# Minibinder variants against a DUF4031 domain-containing protein

The site on this DUF4031 domain-containing protein from Pseudomonadota posed a mixed chemical problem. A binder had to cover tryptophans and a histidine on strands, satisfy polar loops, and meet a helix where hydrophobic side chains sat among arginines.

Target sequence: MAVYVDAAIWKWVGHRWCHLLADDTDELHRFAAQLGIKRSSYQGPPKTSAPHYDITGFERDRAVRLGAIECSREEIVAVFRRVRVPRGKMRR

The starting design was a helical minibinder of 67 residues: SPVDAELDRLDRLVAETRASGSKAAVRALSRRFLHFTKTNRFTEAGKARGKVINSYIFELELLILEN

Structure prediction before any mutation:
């Protein structure tokens, strides 16, 4: 089970931001908790299709030190496609 | 507020872009959102809305542009 980050290219509110994903949603939440990231930063089904957190570049650096895998664009696309739940499919 | 109005427009553009599947629309939306986030200040509610819109745009980029 692994945790992943993409590049911090989104500039917003004085920070650069990226996305934190994981193979397993429970692992994602545990890893985010280790970073001190509030659950309110979580985005996922049913709102968005892939479970993830929005994190700052500072939090990204900490994530990498804790073992998160730095992904190229192609690599993060592959993770996204593995973990996404199609929008509007709210069975569980 | 002008910021809230733009957030409303961005929500509509996300829906339109998802429906169309247009790569050009995704690129235009991404550019518009990026410009908007760099040039404005946000309330806490506005920040929450912006994060959701970013996640929608992230989704569209990965499904439409990178497909």
């Amino acid at each position: 089970m692994a945790v992943y980050v993409d590049a911090a290219i989104w500039k917003w509110v004085g920070h650069r931001w990226c996305h934190l994903l994981a193979d397993d949603t429970d692992e994602l939440h545990r890893f985010a908790a280790q970073l001190g990231i509030k659950r309110s930063s979580y985005q996922g089904p049913p709102k968005t299709s892939a479970p993830h957190y929005d994190i700052t570049g500072f939090e990204r650096d900490r994530a990498v030190r804790l073992g998160a895998i730095e992904c190229s664009r192609e690599e993060i696309v592959a993770v996204f496609r593995r973990v996404r739940v199609p929008r509007g499919k709210m069975r569980r | 507020s002008p910021v809230d109005a733009e957030l409303d427009r961005l929500d509509r553009l996300v829906a339109e872009t998802r429906a169309s599947g247009s790569k050009a629309a995704v690129r235009a939306l991404s550019r518009r959102f990026l410009h908007f986030t760099k040039t404005n200040r946000f309330t806490e509610a506005g920040k929450a809305r912006g994060k959701v819109i970013n996640s929608y745009i992230f989704e569209l980029e990965l499904l439409i542009l990178e497909n």

All structures and changes in binding described here were predicted, not measured. Each trial made a swap in the running best, initially the starting design, and was compared with it. Residues belong to the binder unless identified as the target's.

## The acidic end of helix 3 and the tryptophan patch

In trial 1, E66D left predicted binding about the same and was not kept. Near the end of helix 3, aspartate preserved glutamate's salt bridge to target R73 and its contact with target V77. A backbone hydrogen bond to target R81 appeared, while T37 lost its bond to the backbone of target K11.

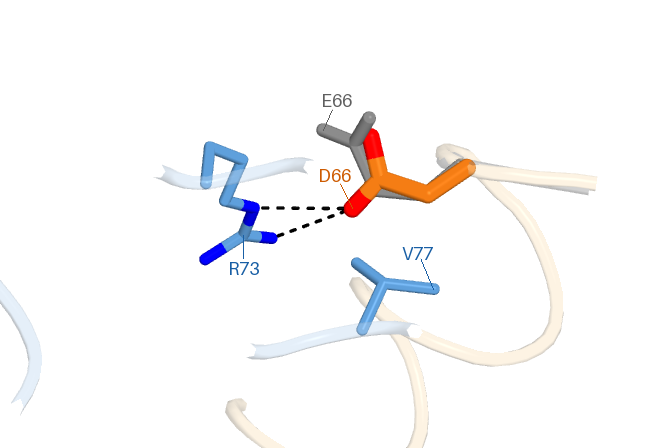
E66D beside target R73 and V77, with the old side chain gray, the new one orange and target residues blue. The close-ups each come from a single predicted structure, whose polar contacts are dashed; the text follows the consensus of the predictions, so the two can differ.

E59Q, in trial 2, was predicted to impair binding. From helix 3, E59 had hydrogen-bonded to target S49 and rested against target F80, whereas glutamine could not be placed reliably. Since the two are similar in size, the carboxylate probably mattered.

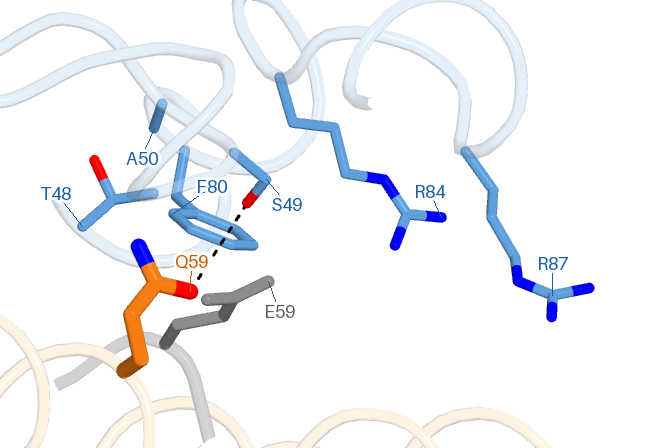
E59Q near target S49, F80, R84 and R87.

Trial 3, T37W, ranked lower. On helix 2, threonine had lain against target W12 and hydrogen-bonded to the backbone of target K11. The variant's geometry was uncertain, but an indole may have been too bulky to replace that small polar group.

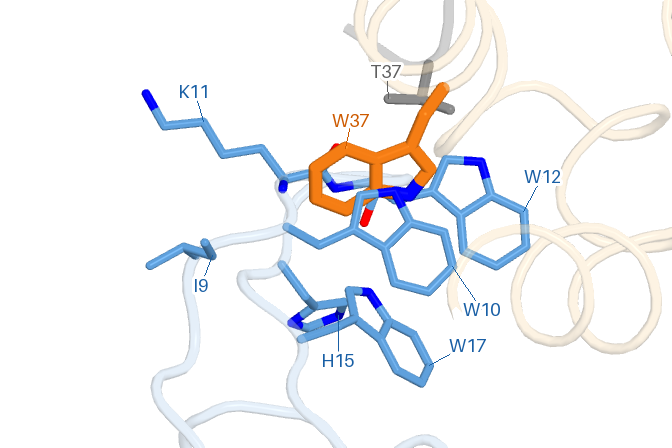
T37W, overlaid on the earlier design's pose, with target W10, K11 and W12.

The predicted effect of E66F in trial 4 was neutral, and glutamate stayed. Phenylalanine could not form the salt bridge to target R73, and its own position was unresolved. That bridge therefore seemed dispensable in the starting design.

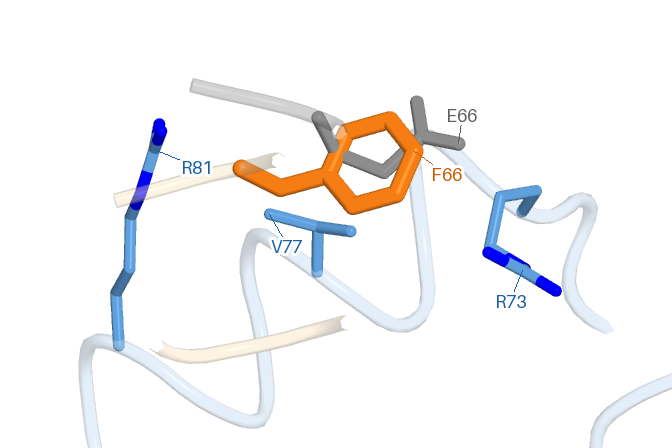
E66F with target R73, V77 and R81.

In trial 5, K51F was predicted to destabilize the complex. This helix 3 lysine had lain against target W12 and W17 and hydrogen-bonded to target S41. Phenylalanine had no dependable placement, so a poor fit of its rigid ring was only a possibility.

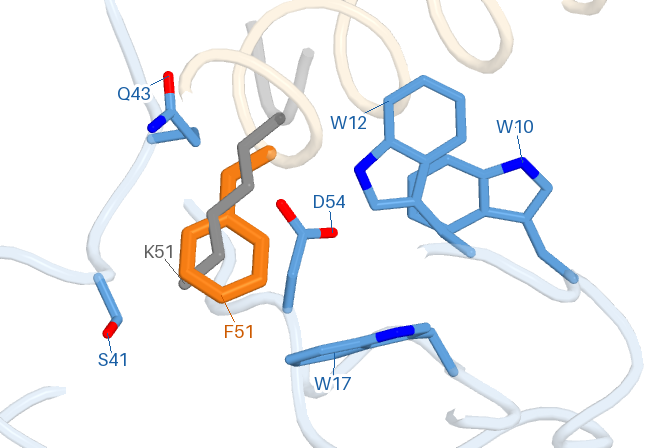
K51F among target W12, W17 and S41.

## The middle of helix 3

V52S, in trial 6, was predicted to improve binding greatly and became the running best. Valine had simply touched K47 in a target loop, whereas serine hydrogen-bonded to it. T37 also gained packing and a hydrogen bond with target W10. A small polar residue plausibly suited this loop better and let the neighboring helix settle.

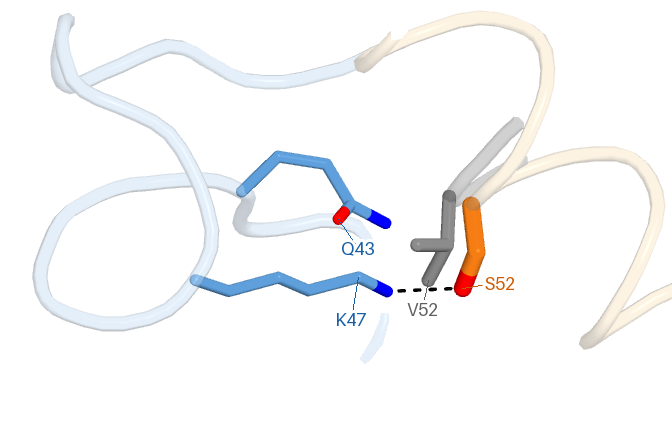
V52S beside target Q43 and K47.

Trial 7, G50W, ranked far lower. Glycine had only grazed target W10 and W12, and no trustworthy arrangement emerged for tryptophan. The absence of a side chain probably allowed helix 3 to approach those rings closely.

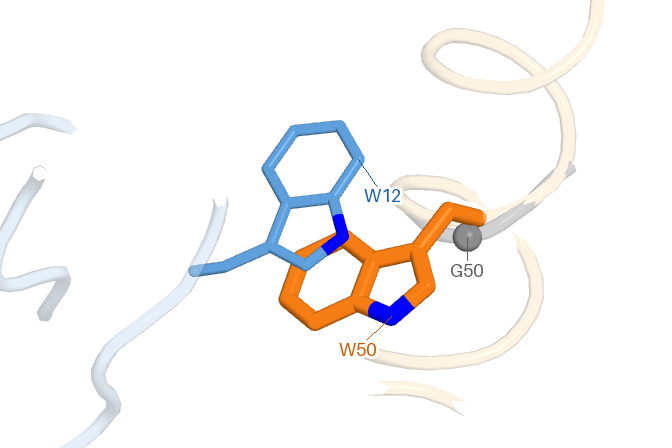
G50W next to target W12.

In trial 8, F58W was predicted to stabilize the complex and was carried forward with V52S. Tryptophan retained phenylalanine's contacts with target H19 and L21 and also reached target H52, suggesting that the larger ring covered this surface more fully. Elsewhere, R18 gained contact with target R87, and E59 with target T48 and S49. In exchange, L34 left target W10, and T37 lost its hydrogen bonds to target W10 and K11.

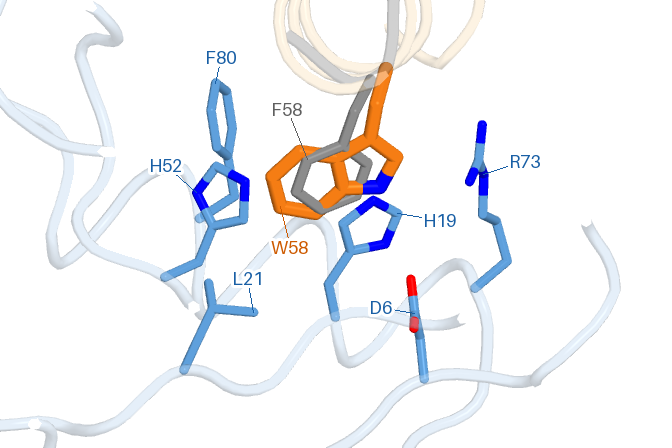
F58W against target H19, L21 and H52.

## The tryptophan patch and its polar neighbors

Trial 9 applied K51F to the new running best, and the predicted effect was negative. Phenylalanine kept lysine's contacts with target W12 and W17 and added target W10 and D54, but binder K47 lost its packing against target W12. The ring may have gained its contacts at its neighbor's expense.

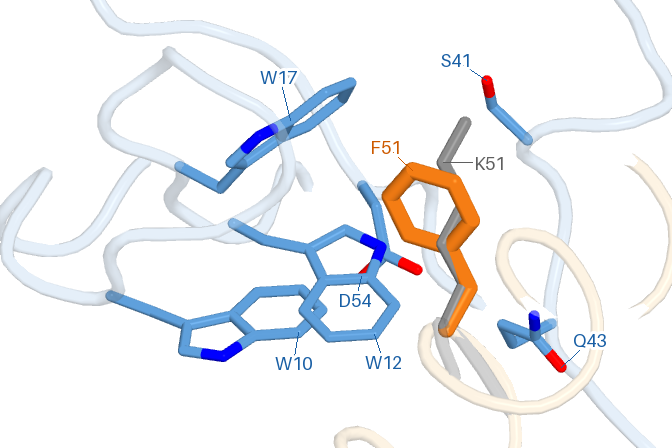
K51F with target W10, W12, W17 and D54.

K47R ranked about level in trial 10 and was not adopted. Early in helix 3, arginine lay against target W12 and V13 just as lysine had. New hydrogen bonds from K51 and S55 to target Q43 brought no net predicted benefit.

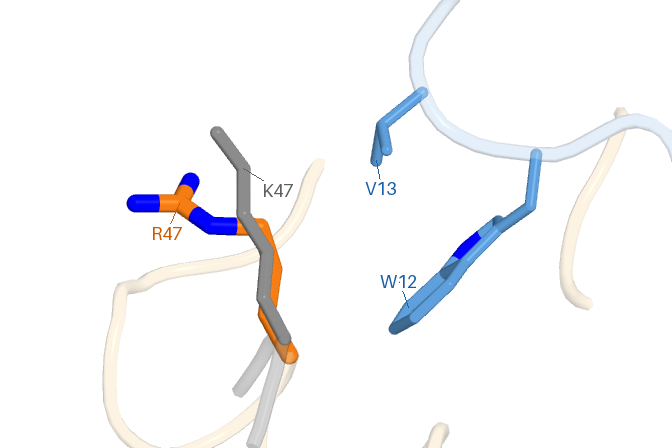
K47R alongside target W12 and V13.

In trial 11, S55T was predicted to impair binding. Threonine kept serine's hydrogen bond to target H52 and contact with target Q43, adding a bond to Q43 and packing against target T48 and H52. However, Y56 lost contact with target K47, and E59 with target T48. The extra methyl group may have crowded the middle of the interface and displaced that loop.

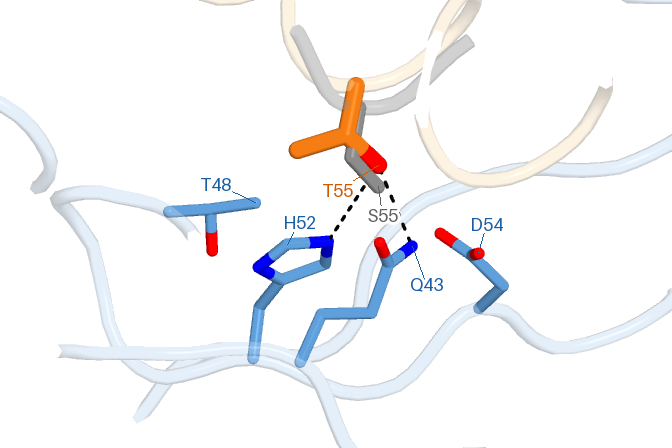
S55T among target Q43, T48 and H52.

Trial 12, K47G, ranked lower. Glycine made a backbone hydrogen bond to target W12 but gave up lysine's packing against target W12 and V13. F36 gained contact with target W12, while E66 lost its packing against target R73. Together with the tolerance for arginine, this suggested that a long side chain provided useful cover here.

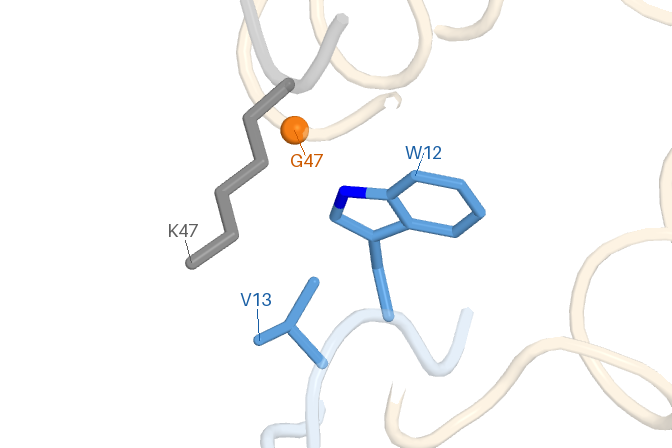
K47G beside target W12 and V13.

K51R made no appreciable difference to predicted binding in trial 13, so lysine stayed. Both side chains lay against target W12 and W17, apparently offering similar flexible, positively charged surfaces to the rings.

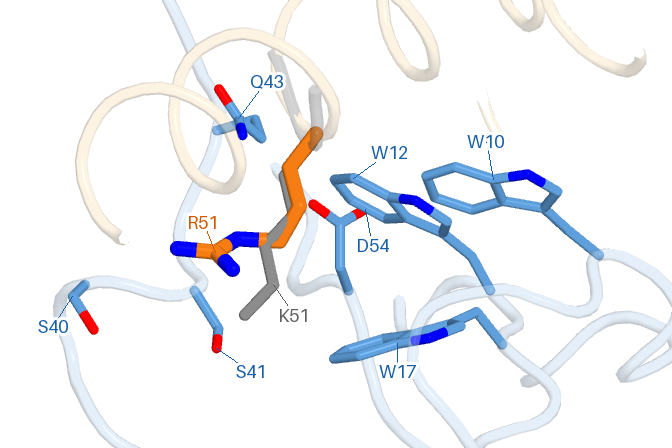
K51R near target W10, W12 and W17.

## Around target R73

In trial 14, E66D was predicted to destabilize the complex. Aspartate kept the salt bridge to target R73 and contact with target V77, but lacked glutamate's packing against the arginine. Binder K47 and K51 both lost contact with target W12, and E59 lost its bond to the backbone of target A50. New contacts from F36, F42 and N67 evidently did not compensate. As this swap had been neutral in the starting design, its cost seemed to depend on the surrounding interface.

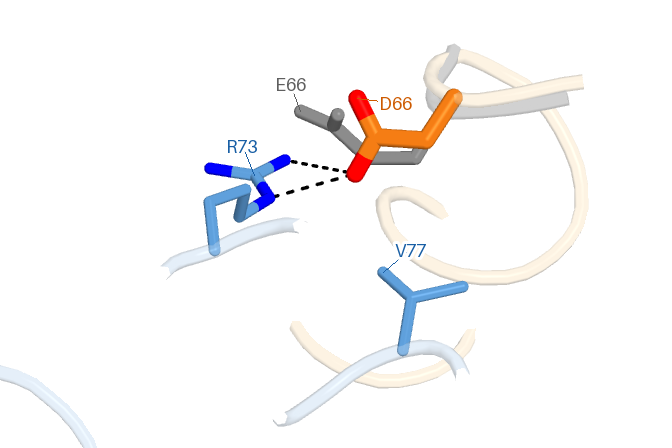
E66D with target R73 and V77.

Trial 15, E61R, ranked about the same and was set aside. On helix 3, glutamate had formed a salt bridge with target R73, whereas arginine found no lasting partner. The contacts did not explain why reversing the charge was tolerated.

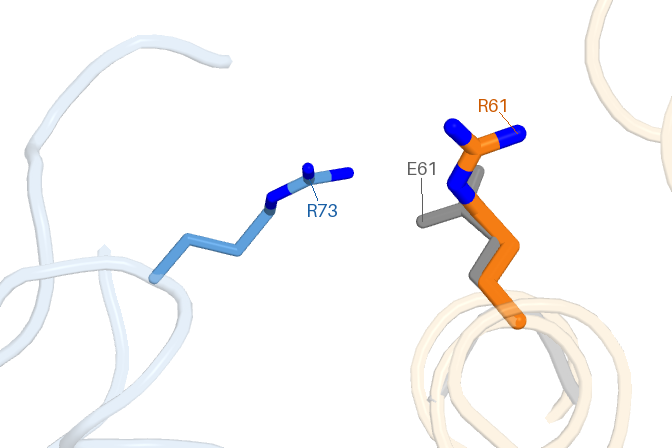
E61R near target R73.

## Where helix 3 meets the loop and strands

The predicted effect of Y56Q in trial 16 was positive, and the swap joined the running best. Tyrosine had touched target K47 and T48, and glutamine kept only the former. S55 gained a hydrogen bond to target D54, while S52 lost its bond to target K47. A slimmer polar side chain may have fitted the loop more easily. The result also suggested that the value of S52 did not rest on that bond alone.

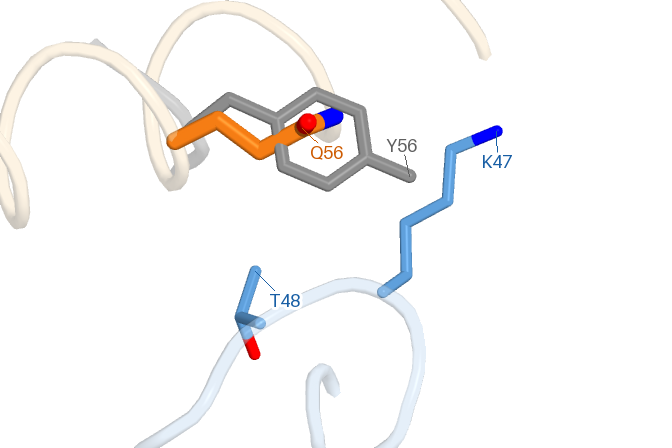
Y56Q beside target K47 and T48.

In trial 17, K51M was predicted to improve binding and was kept. Methionine retained lysine's contacts with target W12 and W17 and added target W10 and D54. Phenylalanine had reached the same residues yet ranked lower, and arginine had been neutral. A likely reading was that the patch preferred a side chain both nonpolar and flexible, able to fit among the rings without dislodging binder K47.

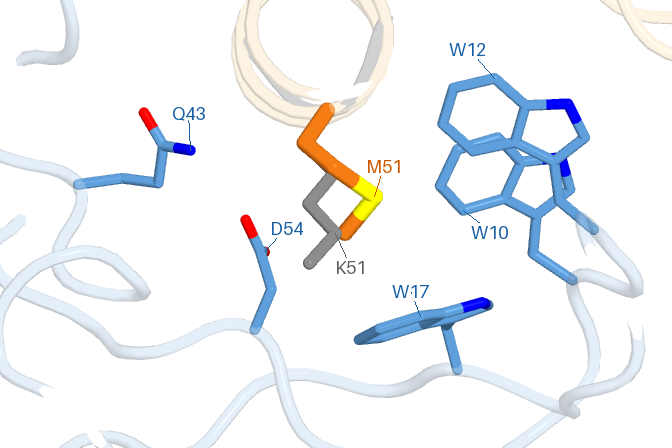
K51M among target W10, W12, W17 and D54.

## The target helix and adjoining loop

A15E, in trial 18, left predicted binding essentially unchanged and was not retained. Alanine on helix 1 had made no persistent target contact, while glutamate formed a salt bridge with target R87. Competition from water may have made this peripheral charge pair worth little.

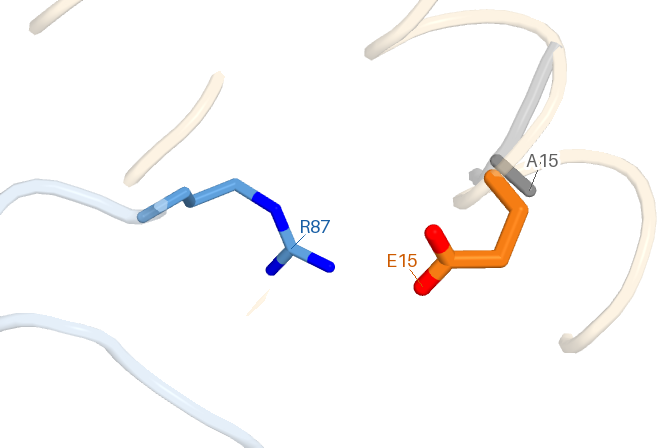
A15E with target R87.

Trial 19, L62I, ranked about level, and leucine stayed. Both isomers reached from helix 3 to target V77 and F80, and isoleucine added a backbone hydrogen bond to target R81. Q56 gained contact with target T48, W58 with target F80, and E59 formed a salt bridge with target R87. These gains may have been offset as W58 lost a hydrogen bond to target D6, and E59 lost its packing against target S49 and its bond to the backbone of target A50.

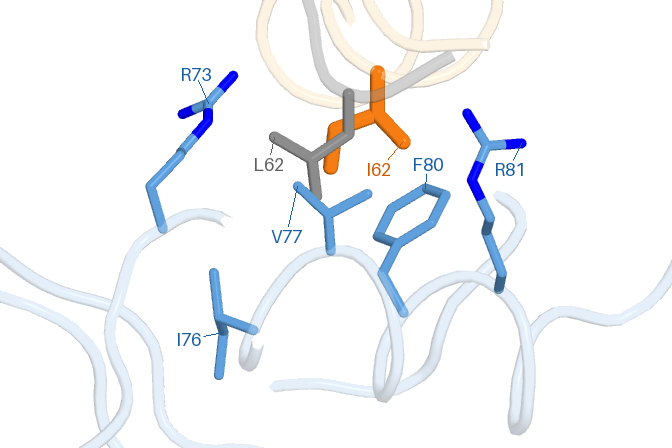
L62I against target V77, F80 and R81.

## The whole interface

The best design overall carried K51M+V52S+Y56Q+F58W. It ranked far higher than the start, and its interface was predicted with confidence.

Final sequence: SPVDAELDRLDRLVAETRASGSKAAVRALSRRFLHFTKTNRFTEAGKARGMSINSQIWELELLILEN

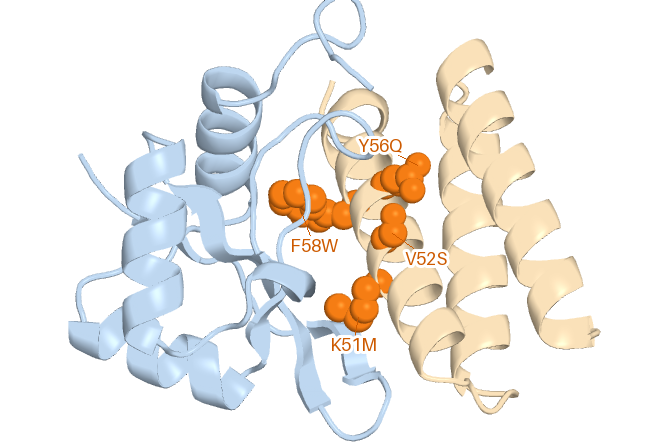
The final complex, with the target pale blue, the binder pale orange and side chains that differ from the start as orange spheres.

The predictions favored an interface carried by helix 3, with F33, T37 and F42 helping to cover target W10 and W12. At the tryptophan patch, they favored flexible, nonpolar methionine at binder position 51 and a long side chain at 47. Along the polar loop, they preferred small serines at 52 and 55, glutamine at 56 and glutamate at 59. A broad tryptophan at 58 suited target H19, L21 and H52, while L62 and L63 covered target F80. Glutamate was the safer choice at 66, although salt bridges from 15 or 61 made little predicted difference.

The predictions disfavored tryptophan at 37 or 50, phenylalanine at 51, glycine at 47, threonine at 55 and glutamine at 59. Added bulk was best avoided where it cost neighboring residues their hold on the target's polar loop or its W12, even when the new side chain made more contacts itself.